Engineer: The surface in question is a patch on a putative phage head-tail adaptor from Bifidobacterium, and the binder covering it is a nanobody. These are the two starting sequences, with residues numbered sequentially along each chain.
Target: MRGETITVLRRVKTGVDAGNNAIYKTTEELVGNVLVSPPTTADAGGERPDGITVDLNLAFPRTYTGEALRGCSVLVRGERYKVVGDPQRVDGGLTPTAWNMLVGVFRSDG
Starting nanobody: QVQLVESGGGLVQPGGSLRLSCAASGFTGSIYIMAWFRQAPGKEREGVSWLLVFFGVTTYVDSVKDRFTISRHNANNTVYLQMNMLKPEDTAIYYCAAVAISYTARGSGLEDYWGQGTQVTVSS

Co-folded model of the target and the binder:
């Protein structure tokens, strides 16, 4: 196993209140074998069209079958990050590797 | 504009060596994978080697293991394929390919890019 274990944090609707407002809780999911790397200068400099700086890049293993990561946060080495955008699994012939989903994340306390 | 430009192909004798280069430019986001593919006459294009750029993970097709090495020069987004102990069956057009982040107004996605190819001929 070349990766490390991280935690995915999701807001999950658990019901509605008397005023018909959604009730949420945060769930935690451990995901093993995730590759973690520091950002490049391009990612760290705020050069993205959306203005979001990427502080870390994560590569999720092909064996991860969880739901979409849009809107999720992650815990990496004890620190909380938010997921950038809507990461997609890469299908097809260019990805015979064990990791098929690149996920950019940034510190949310900033 | 995104560009992948291969170089270093040519004619070499069996047992010889060549070093292919792929210069990547024009990417607005991070490159996730750099790869080499090849297509021999009358055959389908096949993957040769892959590099997960940020993670340093390399993978090779079995027929080139221990003979070919993929590597990257961080400063200029150039990827290399060192090809040693070349055989006539390595004769092919070699293509550089990349998977990178593409940004849109609605978010981001991963996109594939291909170079034009460089000919490698292993012959007496």
């Amino acid at each position: 196993m070349r990766g490390e274990t991280i935690t995915v944090l999701r807001r999950v609707k658990t019901g509605v209140d008397a005023g018909n407002n959604a009730i949420y809780k945060t769930t935690e999911e451990l995901v093993g074998n995730v590759l973690v790397s520091p950002p490049t200068t391009a990612d760290a400099g705020g050069e993205r069209p959306d203005g979001i700086t990427v502080d870390l890049n994560l590569a999720f293993p092909r064996t991860y079958t969880g739901e979409a990561l849009r809107g999720c946060s992650v815990l990496v080495r004890g620190e909380r990050y938010k997921v950038v955008g809507d990461p997609q699994r890469v299908d097809g012939g260019l990805t015979p590797t064990a990791w098929n989903m690149l996920v950019g994340v940034f510190r949310s306390d900033g | 504009q995104v560009q992948l430009v291969e170089s270093g192909g040519g004619l070499v004798q069996p047992g010889g060596s060549l070093r292919l280069s792929c210069a990547a430019s024009g990417f607005t986001g991070s490159i996730y994978i750099m790869a080499w593919f090849r297509q021999a006459p009358g055959k389908e294009r096949e993957g040769v080697s892959w590099l997960l750029v940020f993670f340093g993970v390399t993978t090779y097709v079995d027929s080139v293991k221990d003979r070919f090495t993929i590597s990257r020069h961080n400063a200029n987004n150039t990827v290399y394929l060192q090809m040693n102990m070349l055989k006539p069956e390595d004769t092919a057009i070699y293509y550089c390919a990349a998977v990178a982040i593409s940004y849109t107004a609605r978010g981001s996605g991963l996109e594939d890019y291909w170079g034009q190819g460089t000919q490698v001929t292993v012959s007496s």
What does that patch offer a binder?

Analyst: Mostly greasy ground with charge around it. Two strand segments, N57 to A59 and L102 to G104, sit among loops that supply L35, V36, L94, T95, P96 and W99. The charged target residues include R2, R48, D50 and D91. In the starting model, the binder's F55 in CDR2 covers L35, V36, L58, A59 and L102, while its CDR3 and framework residues F37 and W114 gather around L94. Structures and rankings here are all computed, not measured, so read every effect on binding as a forecast from models.

Engineer: Then I'll call the best design so far the parent, starting with this one. The first variant carries L52N in CDR2 and Y103R in CDR3. How does it fare?

Analyst: It ranks far lower, so the parent stays as it is. In the parent, the binder's L52 has only slight contact with target L35, while Y103 hydrogen-bonds to R48 and also touches P49. The variant's complex isn't modelled reliably enough to read new contacts. A likely factor is charge, since R103 would bring a second positive group towards R48, but the two changes can't be separated.

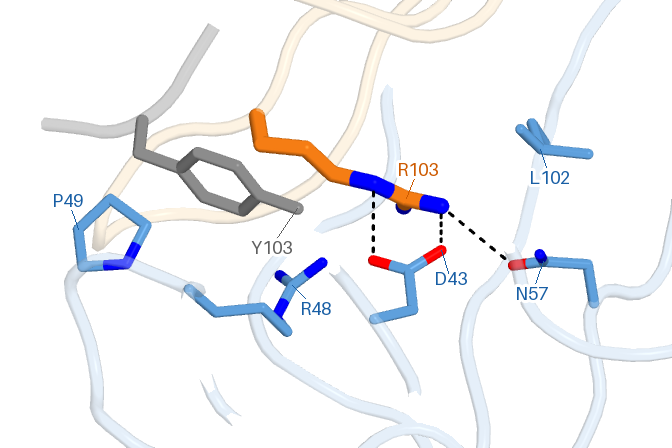
Close-up of Y103R, with the old side chain in gray, the new one in orange and target residues including R48, P49 and N57 in blue. The close-ups each come from a single predicted structure, whose polar contacts are dashed; the discussion ignores those that don't recur across predictions.

Engineer: Now two CDR2 changes on the same parent, F55M and V57Y. One replaces an aromatic ring with a flexible chain, and the other adds a ring.

Analyst: The variant ranks lower, and neither change is kept. F55 is the parent's broadest contact, reaching L35, V36, S37, N57, L58, A59 and L102 on the target, while V57 touches R2. Again the new pose is too uncertain to interpret. Perhaps methionine fills that greasy area less well than phenylalanine, though V57Y may share the blame.

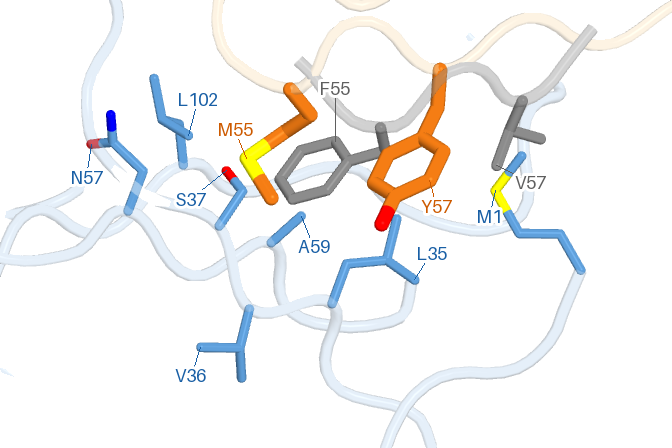
Close-up of F55M and V57Y, with target residues including L35, V36, N57, A59 and L102.

Engineer: What about I33V in CDR1 with D112K in CDR3? The first trims a side chain slightly, and the second reverses a charge.

Analyst: This one ranks higher and becomes the parent, so V33 and K112 carry forward. Both positions keep their old contacts: residue 33 with target T95, residue 112 with L94. Elsewhere, the binder's S30 gains a hydrogen bond to R48, and W50 gains one to the backbone of G93 along with contact to L94. My inference is that a positive side chain at 112 suits the neighborhood of acidic D91 better than a negative one, although this model shows no salt bridge.

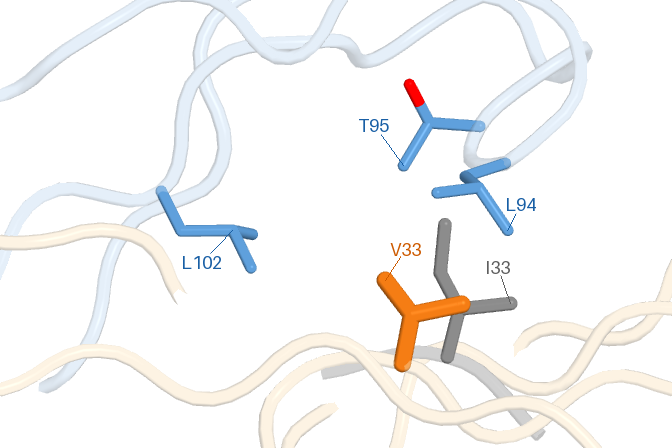
Close-up of I33V, with target residues L94, T95 and L102.

Engineer: On that new parent, V33I restores the original residue, while A105R and G109I both add bulk in CDR3.

Analyst: It ranks level with the parent, which therefore stays. I33 still touches T95. R105 makes a backbone hydrogen bond to target D50 and lies against it, where A105 had no steady contact, and I109 finds no partner. Y103 gains a hydrogen bond to N57, but S30 loses its bond to R48. Gains and losses may offset each other.

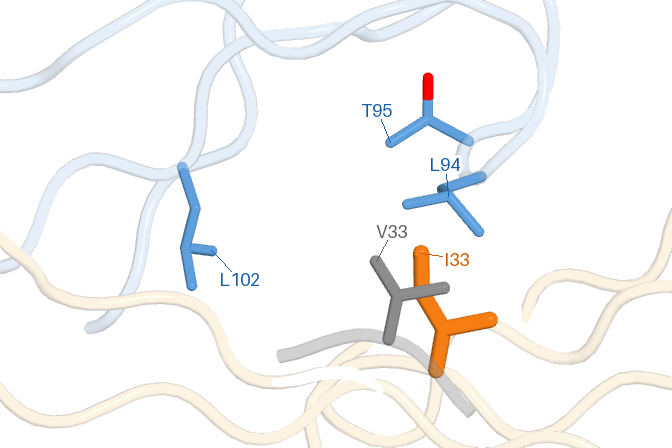
Close-up of V33I, with target residues L94, T95 and L102.

Engineer: Keep V33I and G109I, but leave A105 alone and add S108T in CDR3. Does one extra methyl group at 108 matter?

Analyst: The ranking is again level, and nothing is carried forward. S108 hydrogen-bonds to the backbone of target D86, whereas T108 only brushes P87 and L102. I109 still has no steady contact. Y103 again gains a hydrogen bond to N57, while W50 loses its contact with L94. The lost serine bond doesn't show up as a penalty, and the contacts don't settle why.

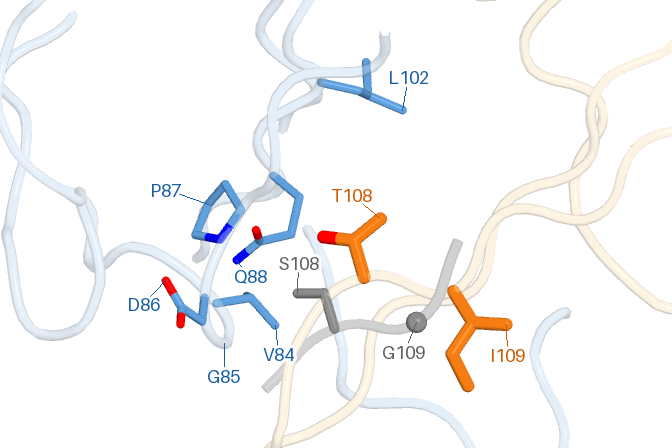
Close-up of S108T and G109I, with target residues including D86, P87 and L102.

Engineer: Here is Y103R once more, now with T28S in CDR1 and L52T in CDR2.

Analyst: Far lower than the parent, which remains unchanged. This time the pose can be read. The parent's Y103 touches R48, I52, V54 and V84 on the target and hydrogen-bonds to the backbone of G104. R103 keeps a hydrogen bond to N57 but sits beside R48, a like charge, which probably counts against it. L52T also swaps contact with W99 for a faint one with P96, so the drop isn't pinned to one change. T28 had only marginal contact to lose.

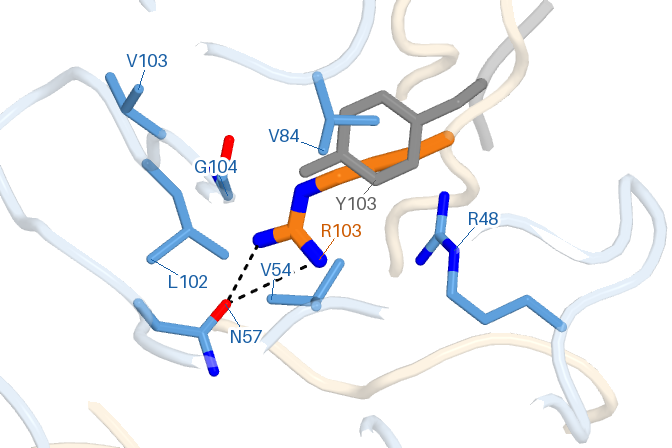
Close-up of Y103R, with target residues including R48, V54, N57, V84 and G104.

Engineer: Consider Y32A and V33I, side by side in CDR1, together with A105R in CDR3. The first removes a whole aromatic ring.

Analyst: The variant ranks higher and is the new parent, carrying A32, I33 and R105 forward alongside K112. Y32 rested on target L102, and A32 hardly reaches it. I33, however, now touches L94, T95 and L102, and R105 lies against D50 and I52. One inference is that removing the bulky tyrosine lets I33 settle closer to that greasy cluster. V33I and A105R ranked level earlier in the company of G109I, so Y32A may matter here, but no variant tests it alone.

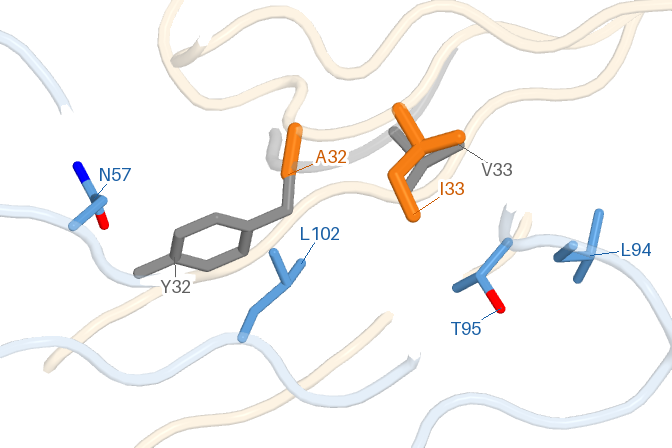
Close-up of Y32A and V33I, with target residues N57, L94, T95 and L102.

Engineer: With that parent, S108T and G109I come back as a pair, without other changes.

Analyst: The pair ranks level, so the parent keeps S108 and G109. Residue 108 sits at the edge in both versions, grazing P87 before and D86 and P87 after. I109 now touches R48. Y103 exchanges its hydrogen bond to the backbone of G104 for a backbone-to-backbone one with I52, and I33 loses L94. This looks like a reshuffle with no clear net gain.

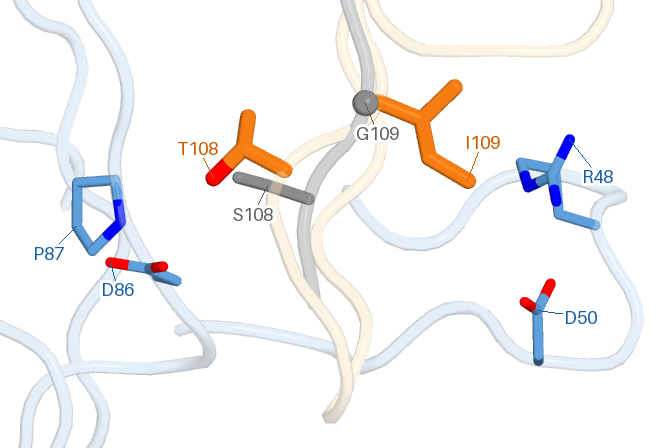
Close-up of S108T and G109I, with target residues R48, D50, D86 and P87.

Engineer: The next set is L52M in CDR2, with Y103I and K112H in CDR3. What happens when the tyrosine becomes purely greasy?

Analyst: The combination ranks far lower and is dropped. The parent's Y103 touches V54, V84 and G104 and hydrogen-bonds to both N57 and the backbone of G104; I103 retains only V84. Isoleucine has no polar group in its side chain, so losing those bonds is a plausible cause. H112 also gives up the salt bridge that K112 makes with D91, while M52 still reaches W99. The three changes share the result.

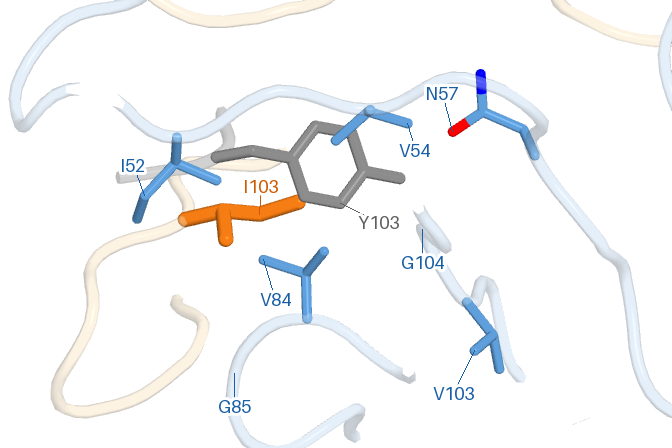
Close-up of Y103I, with target residues including V54, N57, V84 and G104.

Engineer: Try three small changes on the same parent: G29S in CDR1, and I101V and G109I in CDR3.

Analyst: Level once more, and the parent stands. I101 touches target L102, and the shorter V101 does so only faintly. S29 comes near G46, and I109 again meets R48. I33 loses L94 and L102, yet V57 gains W99. Valine is still greasy, which may be why the trimming costs so little.

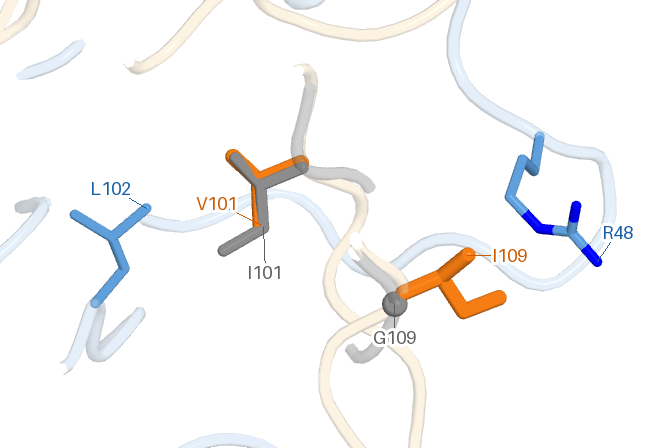
Close-up of I101V and G109I, with target residues R48 and L102.

Engineer: And W50F with L52G, both in CDR2?

Analyst: That variant ranks far lower, leaving the parent in place. W50 hydrogen-bonds to the backbone of G93 and covers L94, T95 and P96, while L52 touches P96 and W99. The new pose can't be trusted for detail. Still, phenylalanine can't make tryptophan's side-chain hydrogen bond and glycine has no side chain to offer, so both changes probably weaken the predicted contact.

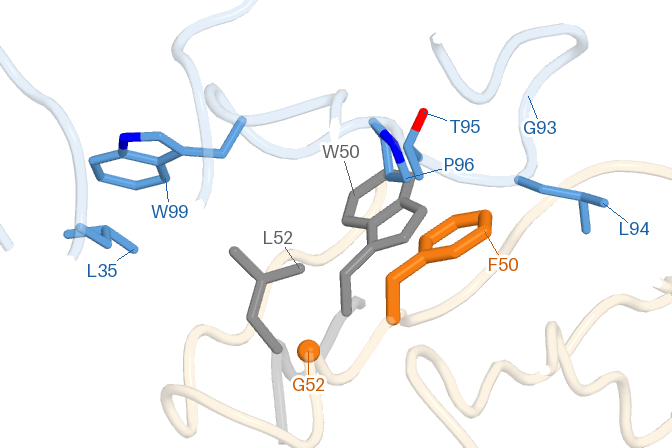
Close-up of W50F and L52G, with target residues including G93, L94, P96 and W99.

Engineer: Going the other way, T59W in CDR2 and V99F in CDR3 both add an aromatic ring.

Analyst: Extra size doesn't help here: the variant ranks lower and isn't adopted. W59 keeps P96 and adds T97, and F99 stays on L94. But I33 loses all three of its target contacts, L94, T95 and L102. The added bulk may disturb a fit that was already close, though which ring is responsible remains open.

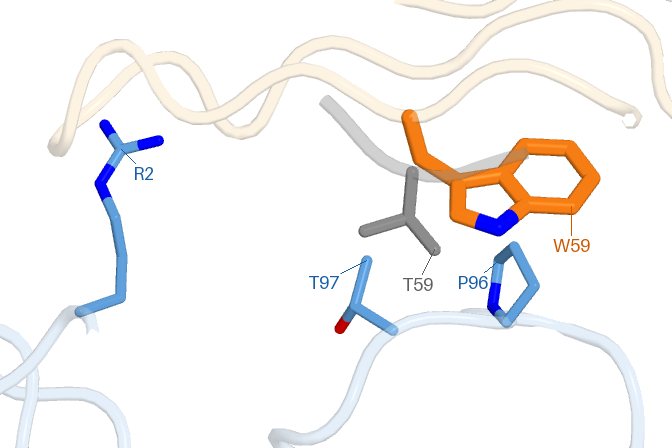
Close-up of T59W, with target residues R2, P96 and T97.

Engineer: Now I101V, S108T and G109I together, all in CDR3.

Analyst: They rank level with the parent, which doesn't change. V101 loses its steady contact with L102, T108 grazes D86, P87 and L102, and I109 touches R48. F55 picks up L102 as I33 lets go of it. That exchange could explain the even result, since one greasy side chain replaces another on the same residue.

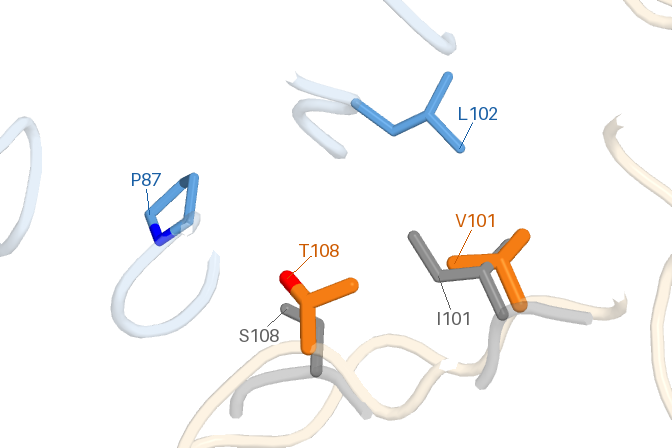
Close-up of S108T and I101V, with target residues P87 and L102.

Engineer: R105A and K112D take two CDR3 positions back to their starting residues. Is either charge needed?

Analyst: The variant ranks lower, so R105 and K112 stay. A105 has no steady contact, where R105 lay against D50 and I52. D112 still touches L94 but loses the salt bridge to D91. Both changes remove a positive charge near an acidic target residue, which probably explains the drop, though not how it divides between them.

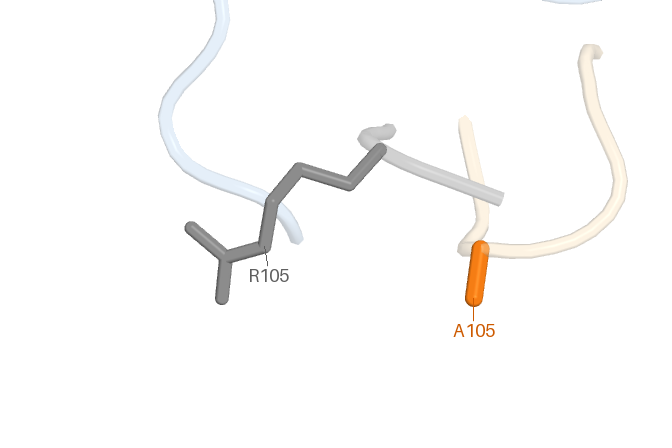
Close-up of R105A, with the old binder laid onto the new pose and no target residue close enough to be drawn.

Engineer: Next come L52I, F54L and F55I, all in CDR2. Everything stays greasy, but two rings disappear.

Analyst: It ranks far lower, and the parent is retained. L54 still touches N57, and I52 trades W99 for L102. I55 keeps L35, S37, N57 and L58 but loses V36 and A59. Y103 also loses its hydrogen bonds to N57 and the backbone of G104. The smaller side chains probably cover less of the surface than the phenylalanines, so being greasy isn't enough.

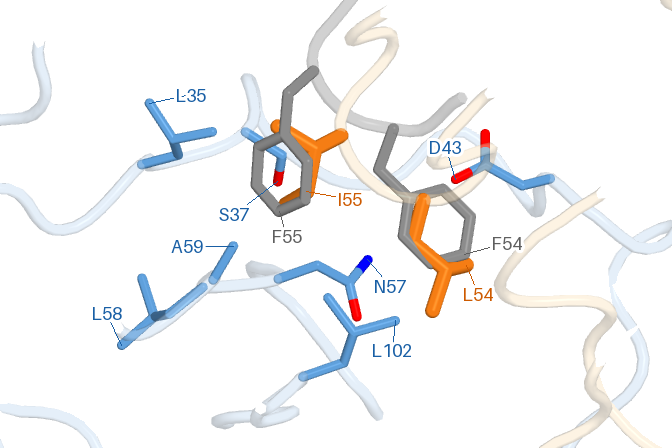
Close-up of F55I and F54L, with target residues including L35, S37, N57, L58 and A59.

Engineer: V57P and T58P put two prolines side by side in CDR2, and I101V comes along in CDR3.

Analyst: The ranking falls far below the parent's, and none of this is kept. V57 touched R2 and L35, but P57 reaches M1 instead. T58 loses its backbone hydrogen bond to R2. Since I101V appeared in two variants that ranked level, the prolines are the likelier cause; proline stiffens the backbone and can disrupt such bonding.

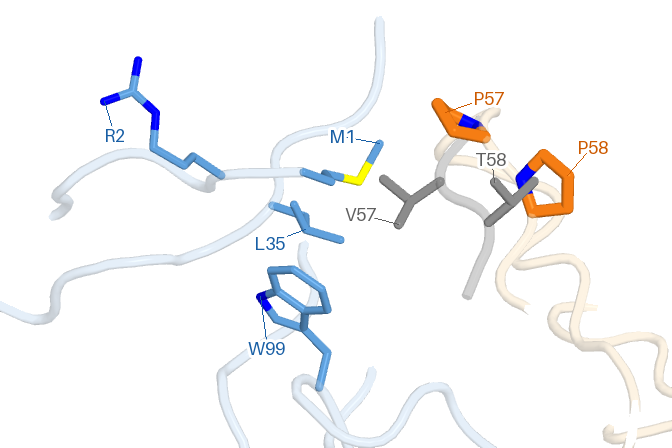
Close-up of V57P and T58P, with target residues M1, R2, L35 and W99.

Engineer: What of F54N and F55T in CDR2, with I101R in CDR3? That puts polar or charged groups in three greasy positions.

Analyst: It ranks far lower, so the parent stands. F54 touches N57, F55 spans L35 to S37 and N57 to A59, and I101 meets L102. No dependable pose replaces that arrangement. Polar side chains are a poor match for so greasy a surface, which is the probable reason, with the three effects inseparable.

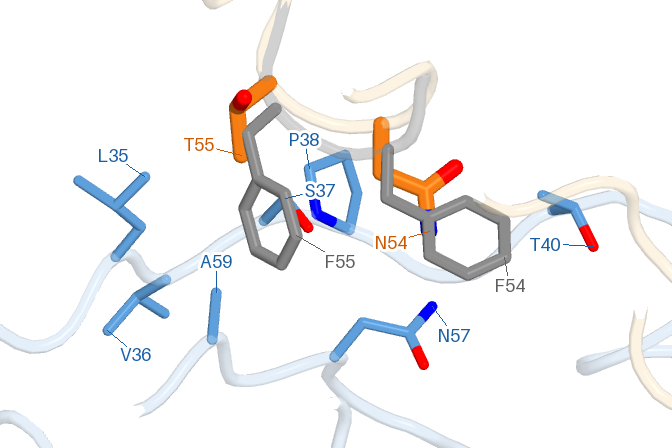
Close-up of F55T and F54N, with target residues including L35, V36, N57 and A59.

Engineer: So which design comes out on top, and what separates it from the start?

Analyst: The parent from the Y32A, V33I and A105R variant is the overall best. It differs from the start by Y32A, A105R and D112K, with I33 back in its original form. It ranks far higher than the start, and its interface is modelled with moderate confidence.
Final nanobody: QVQLVESGGGLVQPGGSLRLSCAASGFTGSIAIMAWFRQAPGKEREGVSWLLVFFGVTTYVDSVKDRFTISRHNANNTVYLQMNMLKPEDTAIYYCAAVAISYTRRGSGLEKYWGQGTQVTVSS

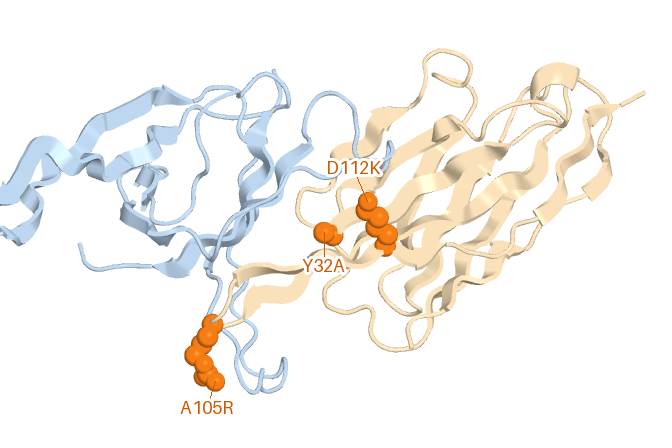
The whole final complex, with the target in pale blue, the binder in pale orange and the side chains that differ from the start as orange spheres.

Engineer: What does this target want from a binder, then?

Analyst: The predictions favor a broad, greasy CDR2 with aromatic rings at 54 and 55, facing N57 and the area from L35 to A59. Every replacement tried there ranks lower, whether polar or merely smaller. They also favor W50 over G93 to P96 and L52 beside P96 and W99, though changes at those two positions were never tested alone. Prolines at 57 and 58 look best avoided.

In CDR3, Y103 seems to need both its ring and its polar group, near V54, V84, N57 and G104. Arginine beside R48 and isoleucine both coincide with large drops, but L52 changed each time too. Positive side chains at 105 and 112 appear to suit D50 and D91, again judged only from combinations. Position 101 should stay greasy: valine is tolerated, while arginine appears only in a variant that ranks far lower.

Elsewhere there is more freedom. Position 33 accepts valine or isoleucine, and a small residue at 32 goes with the best design. The changes tried at 29, 108 and 109 make no visible difference, so they're poor places to look for gains. Extra rings at 59 and 99 are better avoided, at least together.